The target is an HMA domain-containing protein from Bacillota.

Target sequence: MVQVTLEIDGMMCGMCEAHVGDAIRKQLPEARKVSASAGKGEVRFLLENELPKPMLEHELHRAIDPLGYRLLSVAIGEPEVKKGFFHFGA

Starting nanobody, numbered sequentially along the chain: QVQLQESGGGLVQTGGSLRLSCKASGRTDNIYLTAWSRQAPGKQREFVASIQWSDDTRYYSGSVKGRFTVSRDNAKETVYLQMNDLKPEDSAVYYCAAYKLLNRDLPWDMKDYWGRGTQVTVSS

A model of the two together, with the target as the first chain:
Amino acid sequence: MVQVTLEIDGMMCGMCEAHVGDAIRKQLPEARKVSASAGKGEVRFLLENELPKPMLEHELHRAIDPLGYRLLSVAIGEPEVKKGFFHFGA
Amino acid sequence: QVQLQESGGGLVQTGGSLRLSCKASGRTDNIYLTAWSRQAPGKQREFVASIQWSDDTRYYSGSVKGRFTVSRDNAKETVYLQMNDLKPEDSAVYYCAAYKLLNRDLPWDMKDYWGRGTQVTVSS
């Protein structure tokens, strides 16, 4: 399982958040827990299995570009599970 | 222009096997990858497996990993999906899609072409 984090320019309000979320769920049905924040210009979601990054980016551009927003970056990483992301064994 | 034709679907018992084929024709230069997806009635389309044409790098969804194998025959411009240990949950229309590069500097800048699908039905 991986977390995908998007940086999106032009998402200005709660309705924009809903439109982006719906577009991602429609274009990428495997996406889970899709969360969009207009204030941060950020979208996060989970994928059970990592896709090839160019394929993932292709699908995301197809979902987002028609809405008039700009997809600035796509990051793939480990899921964020609340607090304590950095635990050093001292 | 790329045209894709899926074949090999059908009815099979739980635990059985099928091999799907996706034959590409037309202008097949610069195909970056071929992917298999599936859609069951009343459900969302989901990714199944993919293969990159340059180096045969393969990806699988968790639900099929270990049971399905994707492969390619470059001479026939055909991608296969070998499906083993089939379950009723695997019943769906299976689609192949080819992703053709438009711009090597922007690897996401691809044009996708889709087949019409082939039905797979797994009876219990």

The structures here are computed, and every effect on binding is judged from those models rather than measured.

The first candidate changes the binder's serine 50 to leucine and aspartate 112 to tryptophan, and scoring suggests much poorer binding. Ser50, in CDR2, only grazes the target's Pro52, while Asp112, in CDR3, hydrogen-bonds to the target's His58 and forms a salt bridge with its Arg62. The variant finds no reliable pose. Tryptophan cannot supply that salt bridge, but either substitution could be responsible.

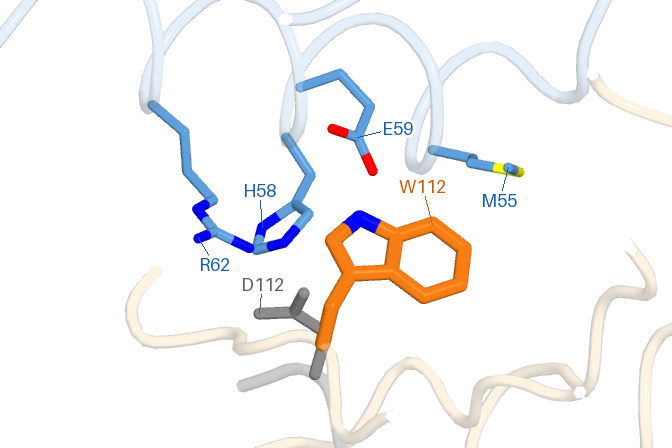
Aspartate 112 to tryptophan, overlaid on the earlier pose, with the old side chain gray, the new one orange and target Met55, His58, Glu59 and Arg62 blue. These views use one predicted model apiece and draw its polar contacts as dashes; some don't hold up in repeat predictions, and the text doesn't count them.

Should the binder carry serine 50 to valine alone, its predicted affinity rises. Valine packs against the target's Pro52 and Met55, although the binder's Ala35 loses touch with Met55. A small branched hydrocarbon probably suits this nonpolar patch, where loop meets helix, better than a hydroxyl does. This candidate becomes the incumbent.

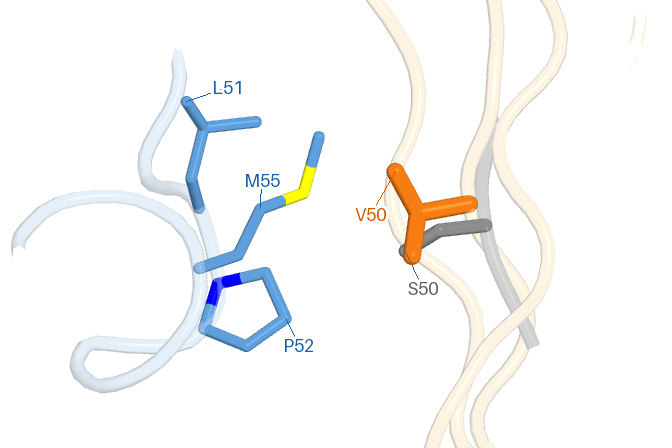
Serine 50 to valine, beside target Leu51, Pro52 and Met55.

As a result of tyrosine 32 to leucine and aspartate 112 to tyrosine, much of the predicted affinity is lost. In the incumbent, Tyr32 of CDR1 rests on the target's Pro54. No dependable complex emerges, so I can only suspect that an uncharged ring is again a poor replacement for the carboxylate.

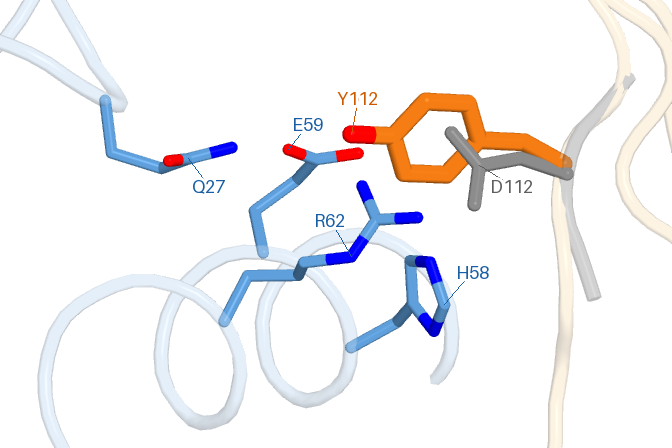
Aspartate 112 to tyrosine, overlaid on the earlier pose near target His58, Glu59 and Arg62.

The candidate with tyrosine 99 to arginine and proline 107 to leucine is a far worse predicted binder than the incumbent. Both positions lie in CDR3. Tyr99 lies against the target's Met55 and His58 and hydrogen-bonds to its Glu59, while Pro107 covers target Pro54. Losing an aromatic face and a backbone constraint together may unsettle the loop, but there is no trustworthy pose to inspect.

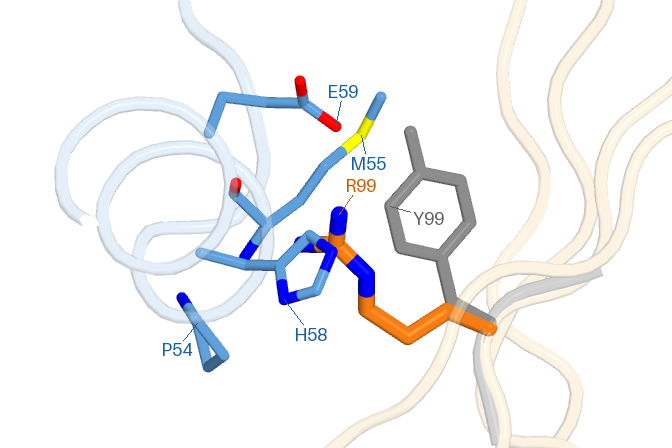
Tyrosine 99 to arginine, overlaid on the earlier pose near target Pro54, Met55, His58 and Glu59.

When it comes to aspartate 29 to phenylalanine, valine 50 back to serine and aspartate 112 to glutamate, modelled binding gets worse. Position 29, in CDR1, makes no stable contact either way. Glu112 keeps the bonds to target His58 and Arg62 and adds packing on His58, though it sits near the like-charged Glu59. Ser50 gives up valine's packing, my likeliest explanation. Hydrogen bonds also vanish from binder Tyr99 to target Glu59 and from binder Phe47 to target Glu30.

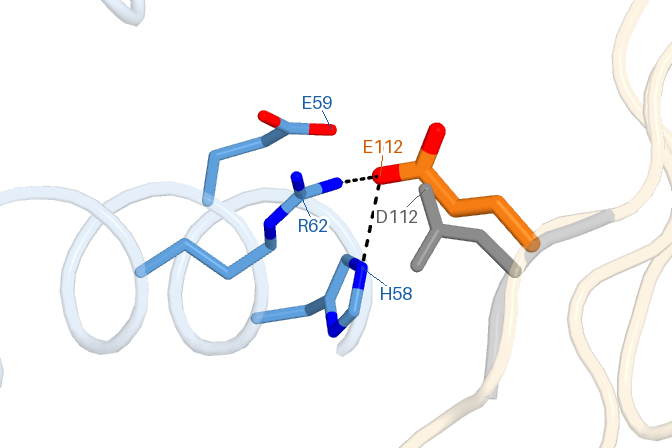
Aspartate 112 to glutamate, beside target His58, Glu59 and Arg62.

With tyrosine 59 to arginine and aspartate 112 to serine, predicted recognition is much poorer. Tyr59, in CDR2, lies along the target's loop at Glu50, Leu51 and Pro52. Arginine preserves that packing, adding a salt bridge to Glu50 and a hydrogen bond to the Leu51 backbone. Ser112, however, hardly reaches target His58 and loses Arg62, which may outweigh the new bonds.

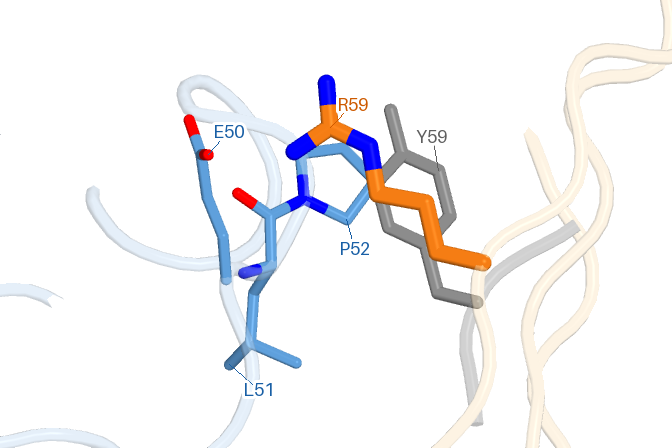
Tyrosine 59 to arginine, beside target Glu50, Leu51 and Pro52.

Scoring tyrosine 59 to leucine, tyrosine 99 to arginine and proline 107 to threonine suggests far weaker binding. These substitutions remove rings from both the target's loop and its helix, and the model cannot place the binder with confidence. Arg99 might seem a natural partner for the target's Glu59, but neither candidate carrying it supports that idea.

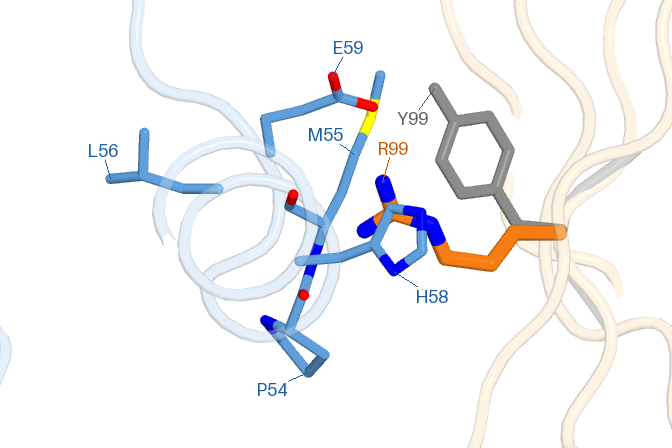
Tyrosine 99 to arginine, overlaid on the earlier pose near target Met55, His58 and Glu59.

Should the binder carry tyrosine 59 to phenylalanine, tyrosine 99 to aspartate and aspartate 112 to alanine, its expected affinity falls sharply. No convincing pose results. Phe59 drops only a hydroxyl, so I suspect the other substitutions more: Asp99 would bring negative charge toward the target's Glu59, and Ala112 cannot pair with its Arg62.

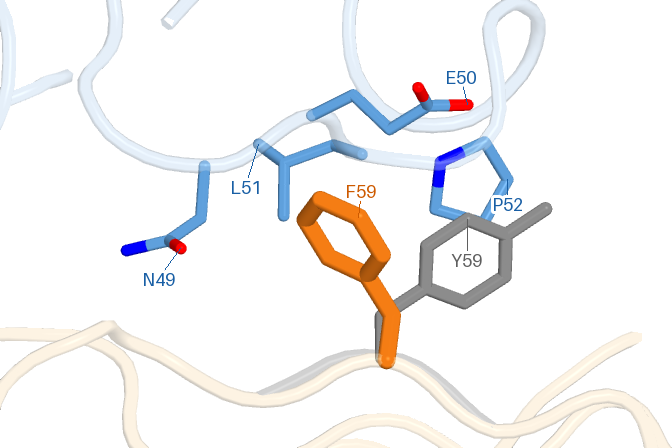
Tyrosine 59 to phenylalanine, overlaid on the earlier pose near target Asn49, Glu50, Leu51 and Pro52.

Changing tyrosine 32 to leucine, glutamine 52 to tyrosine and aspartate 112 to histidine brings a large loss of predicted affinity. The binder's Gln52, in CDR2, just brushes the target's Pro52. The variant's placement is too uncertain to show what tyrosine does there, and histidine leaves target Arg62 without its acidic partner.

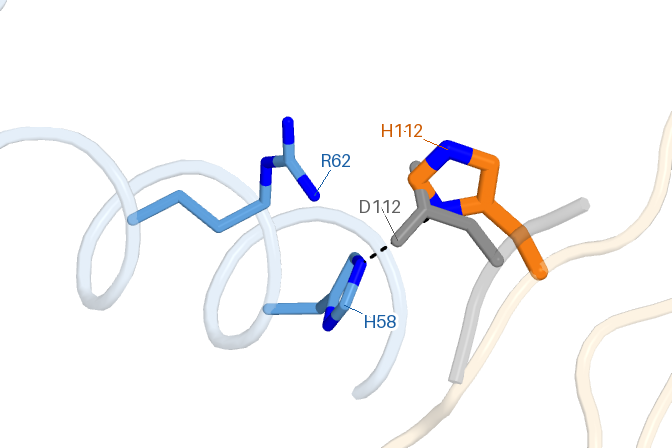
Aspartate 112 to histidine, beside target His58 and Arg62.

The candidate with leucine 33 to proline, tyrosine 59 to leucine and aspartate 112 to glutamate is modelled as a much worse binder. Leu33, in CDR1, spans the target's Pro52 and Met55, whereas proline reaches only Met55. Binder Tyr32 also leaves target Pro54, and binder Phe47 loses its hydrogen bond to target Glu30. Leu59 and Glu112 retain their predecessors' partners, so proline may be distorting CDR1, though it is not tested alone.

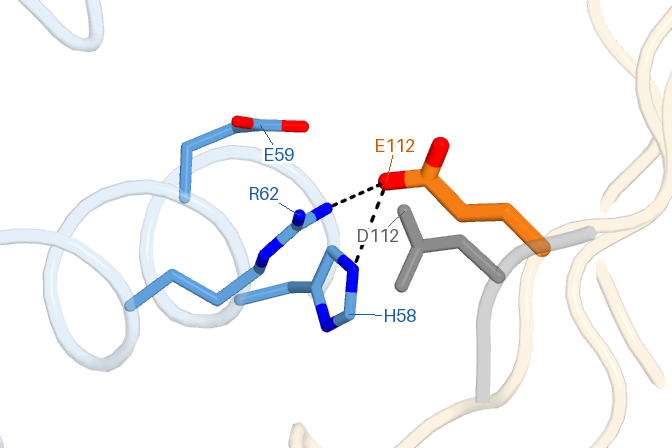
Aspartate 112 to glutamate, with target His58, Glu59 and Arg62.

As for tyrosine 32 to threonine with leucine 33 to isoleucine, predicted binding gets better. Ile33 covers the target's Pro52 and Met55 as leucine does, while Thr32 gives up the contact with its Pro54. The contacts do not explain the gain, but they suggest that the ring at 32 is dispensable. Both substitutions pass into the new incumbent.

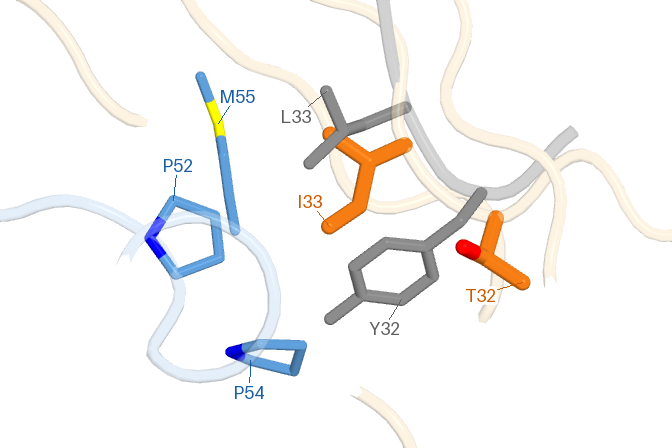
Tyrosine 32 to threonine and leucine 33 to isoleucine, beside target Pro52, Pro54 and Met55.

In the aspartate 112 to glycine variant, computed recognition is poorer. The hydrogen bond to target His58 and the salt bridge to Arg62 both go. Farther off, binder Ile33 slips from target Pro52, and binder Phe47 trades target Met55 for Asn49. This lone substitution suggests that the carboxylate is worth keeping despite nearby Glu59, although glycine's flexibility may also contribute.

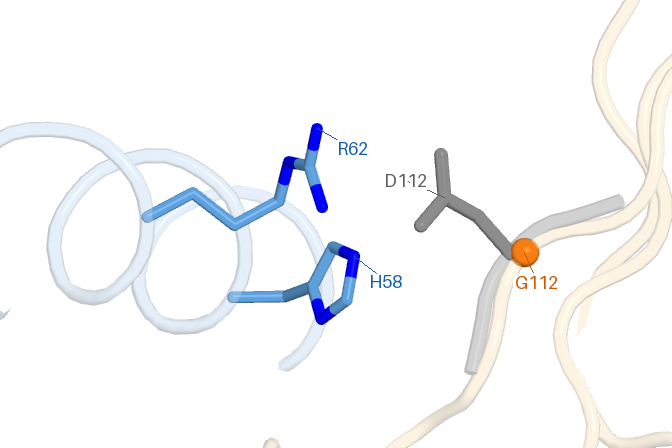
Aspartate 112 to glycine, beside target His58 and Arg62.

Scoring tyrosine 99 to lysine together with aspartate 112 to glycine suggests much poorer binding. Gly112 alone leaves a pose and a smaller loss, but with Lys99 no credible pose remains. I infer that a flexible, charged chain cannot replace the tyrosine ring against the target's Met55 and His58, at least in this background.

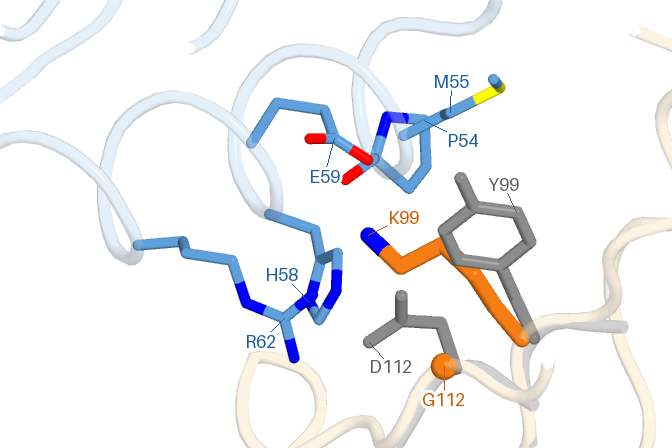
Tyrosine 99 to lysine and aspartate 112 to glycine, overlaid on the earlier pose near target Met55, His58, Glu59 and Arg62.

Should the binder carry valine 50 to asparagine and tyrosine 59 to arginine, its predicted affinity drops steeply. Asn50 keeps the target's Pro52 but loses Met55, and Arg59 touches target Leu51 and Pro52 without bridging to Glu50 this time. Binder Phe47 again swaps target Met55 for Asn49, and binder Gln52 leaves target Pro52. Polar groups seem ill suited to this greasy patch.

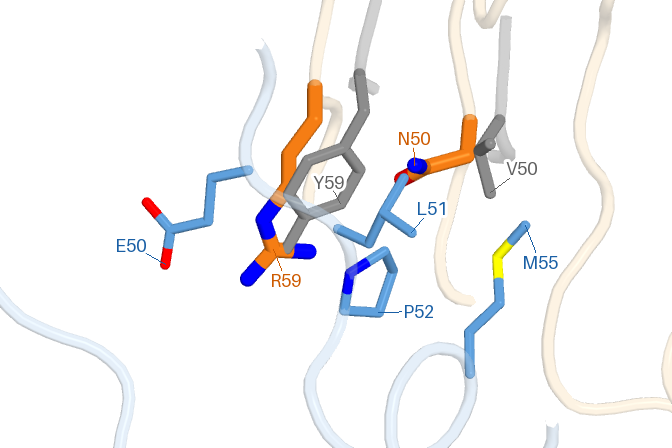
Valine 50 to asparagine and tyrosine 59 to arginine, beside target Glu50, Leu51, Pro52 and Met55.

As a result of isoleucine 33 back to leucine, tryptophan 53 to phenylalanine and aspartate 112 to glutamate, predicted affinity is gained. Leu33 holds the target's Pro52 and Met55, and position 53, in CDR2, has no lasting contact before or after. The longer Glu112 packs on target His58 while keeping the hydrogen bond and salt bridge. That may help, but glutamate also appears in losing candidates and cannot take sole credit. Binder Phe47 and Gln52 shift as in the previous candidate, so those shifts are evidently tolerable. This becomes the incumbent.

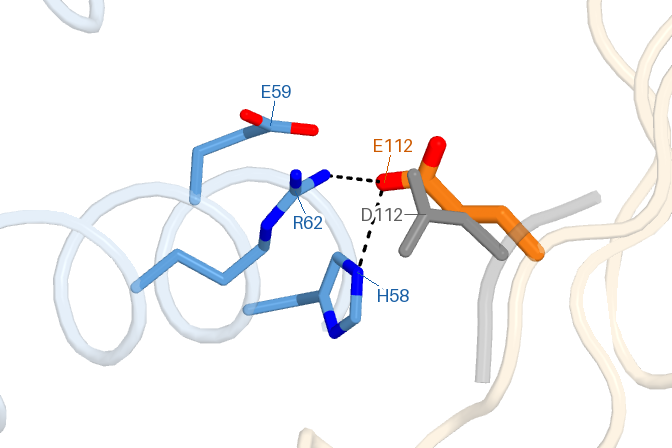
Aspartate 112 to glutamate, next to target His58, Glu59 and Arg62.

The candidate with tyrosine 59 to phenylalanine and glutamate 112 to leucine is a worse predicted binder than the incumbent. Phe59 maintains the packing along the target's loop. Leu112 only skims target His58 and loses the salt bridge, and binder Trp108 loses its backbone hydrogen bond to His58. The missing carboxylate is the likelier cause.

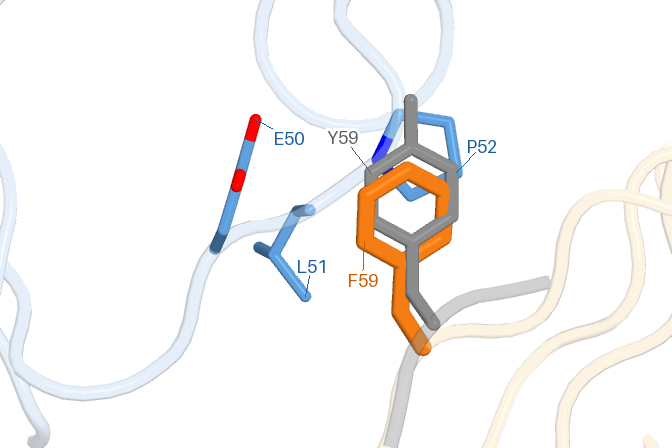
Tyrosine 59 to phenylalanine, beside target Glu50, Leu51 and Pro52.

The best design overall carries tyrosine 32 to threonine, serine 50 to valine, tryptophan 53 to phenylalanine and aspartate 112 to glutamate. Its interface is confidently modelled, and its predicted binding is far better than that of the start.

Final sequence: QVQLQESGGGLVQTGGSLRLSCKASGRTDNITLTAWSRQAPGKQREFVAVIQFSDDTRYYSGSVKGRFTVSRDNAKETVYLQMNDLKPEDSAVYYCAAYKLLNRDLPWDMKEYWGRGTQVTVSS

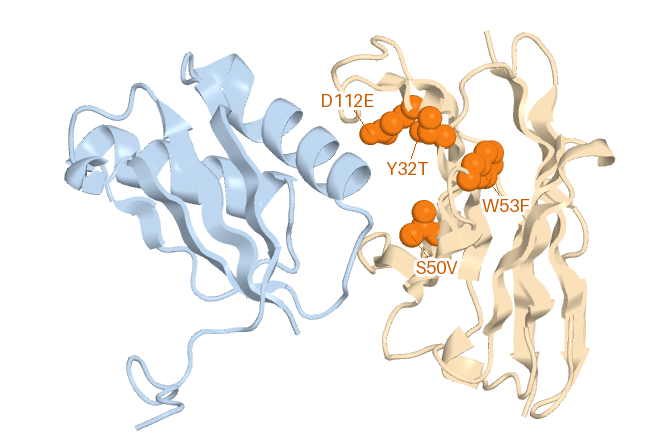
The final complex, with the target pale blue, the binder pale orange and side chains that differ from the start as orange spheres.

The predictions favor a binder that covers the target's Leu51, Pro52 and Met55 with nonpolar surface: leucine or isoleucine at 33, valine at 50, and the rings of Phe47 and Tyr59. Along the target's helix they favor Tyr99 against Met55 and His58, and an acid at 112 engaging His58 and Arg62. Binder Pro107, Trp108 and Met110 complete the packing on target Pro54, Glu57, His58 and His61, with framework Gln44 and Gly62 meeting target Pro29 and Asn49; of these, only Pro107 is varied. Binder positions 32 and 53 need no direct contact.

They disfavor removing the acid at 112, placing a charge at 99, a polar residue at 50 or proline at 33, and replacing Tyr59 or Pro107. Most of those warnings rest on combined substitutions, and the cleanest evidence is for valine at 50 and for keeping the carboxylate at 112.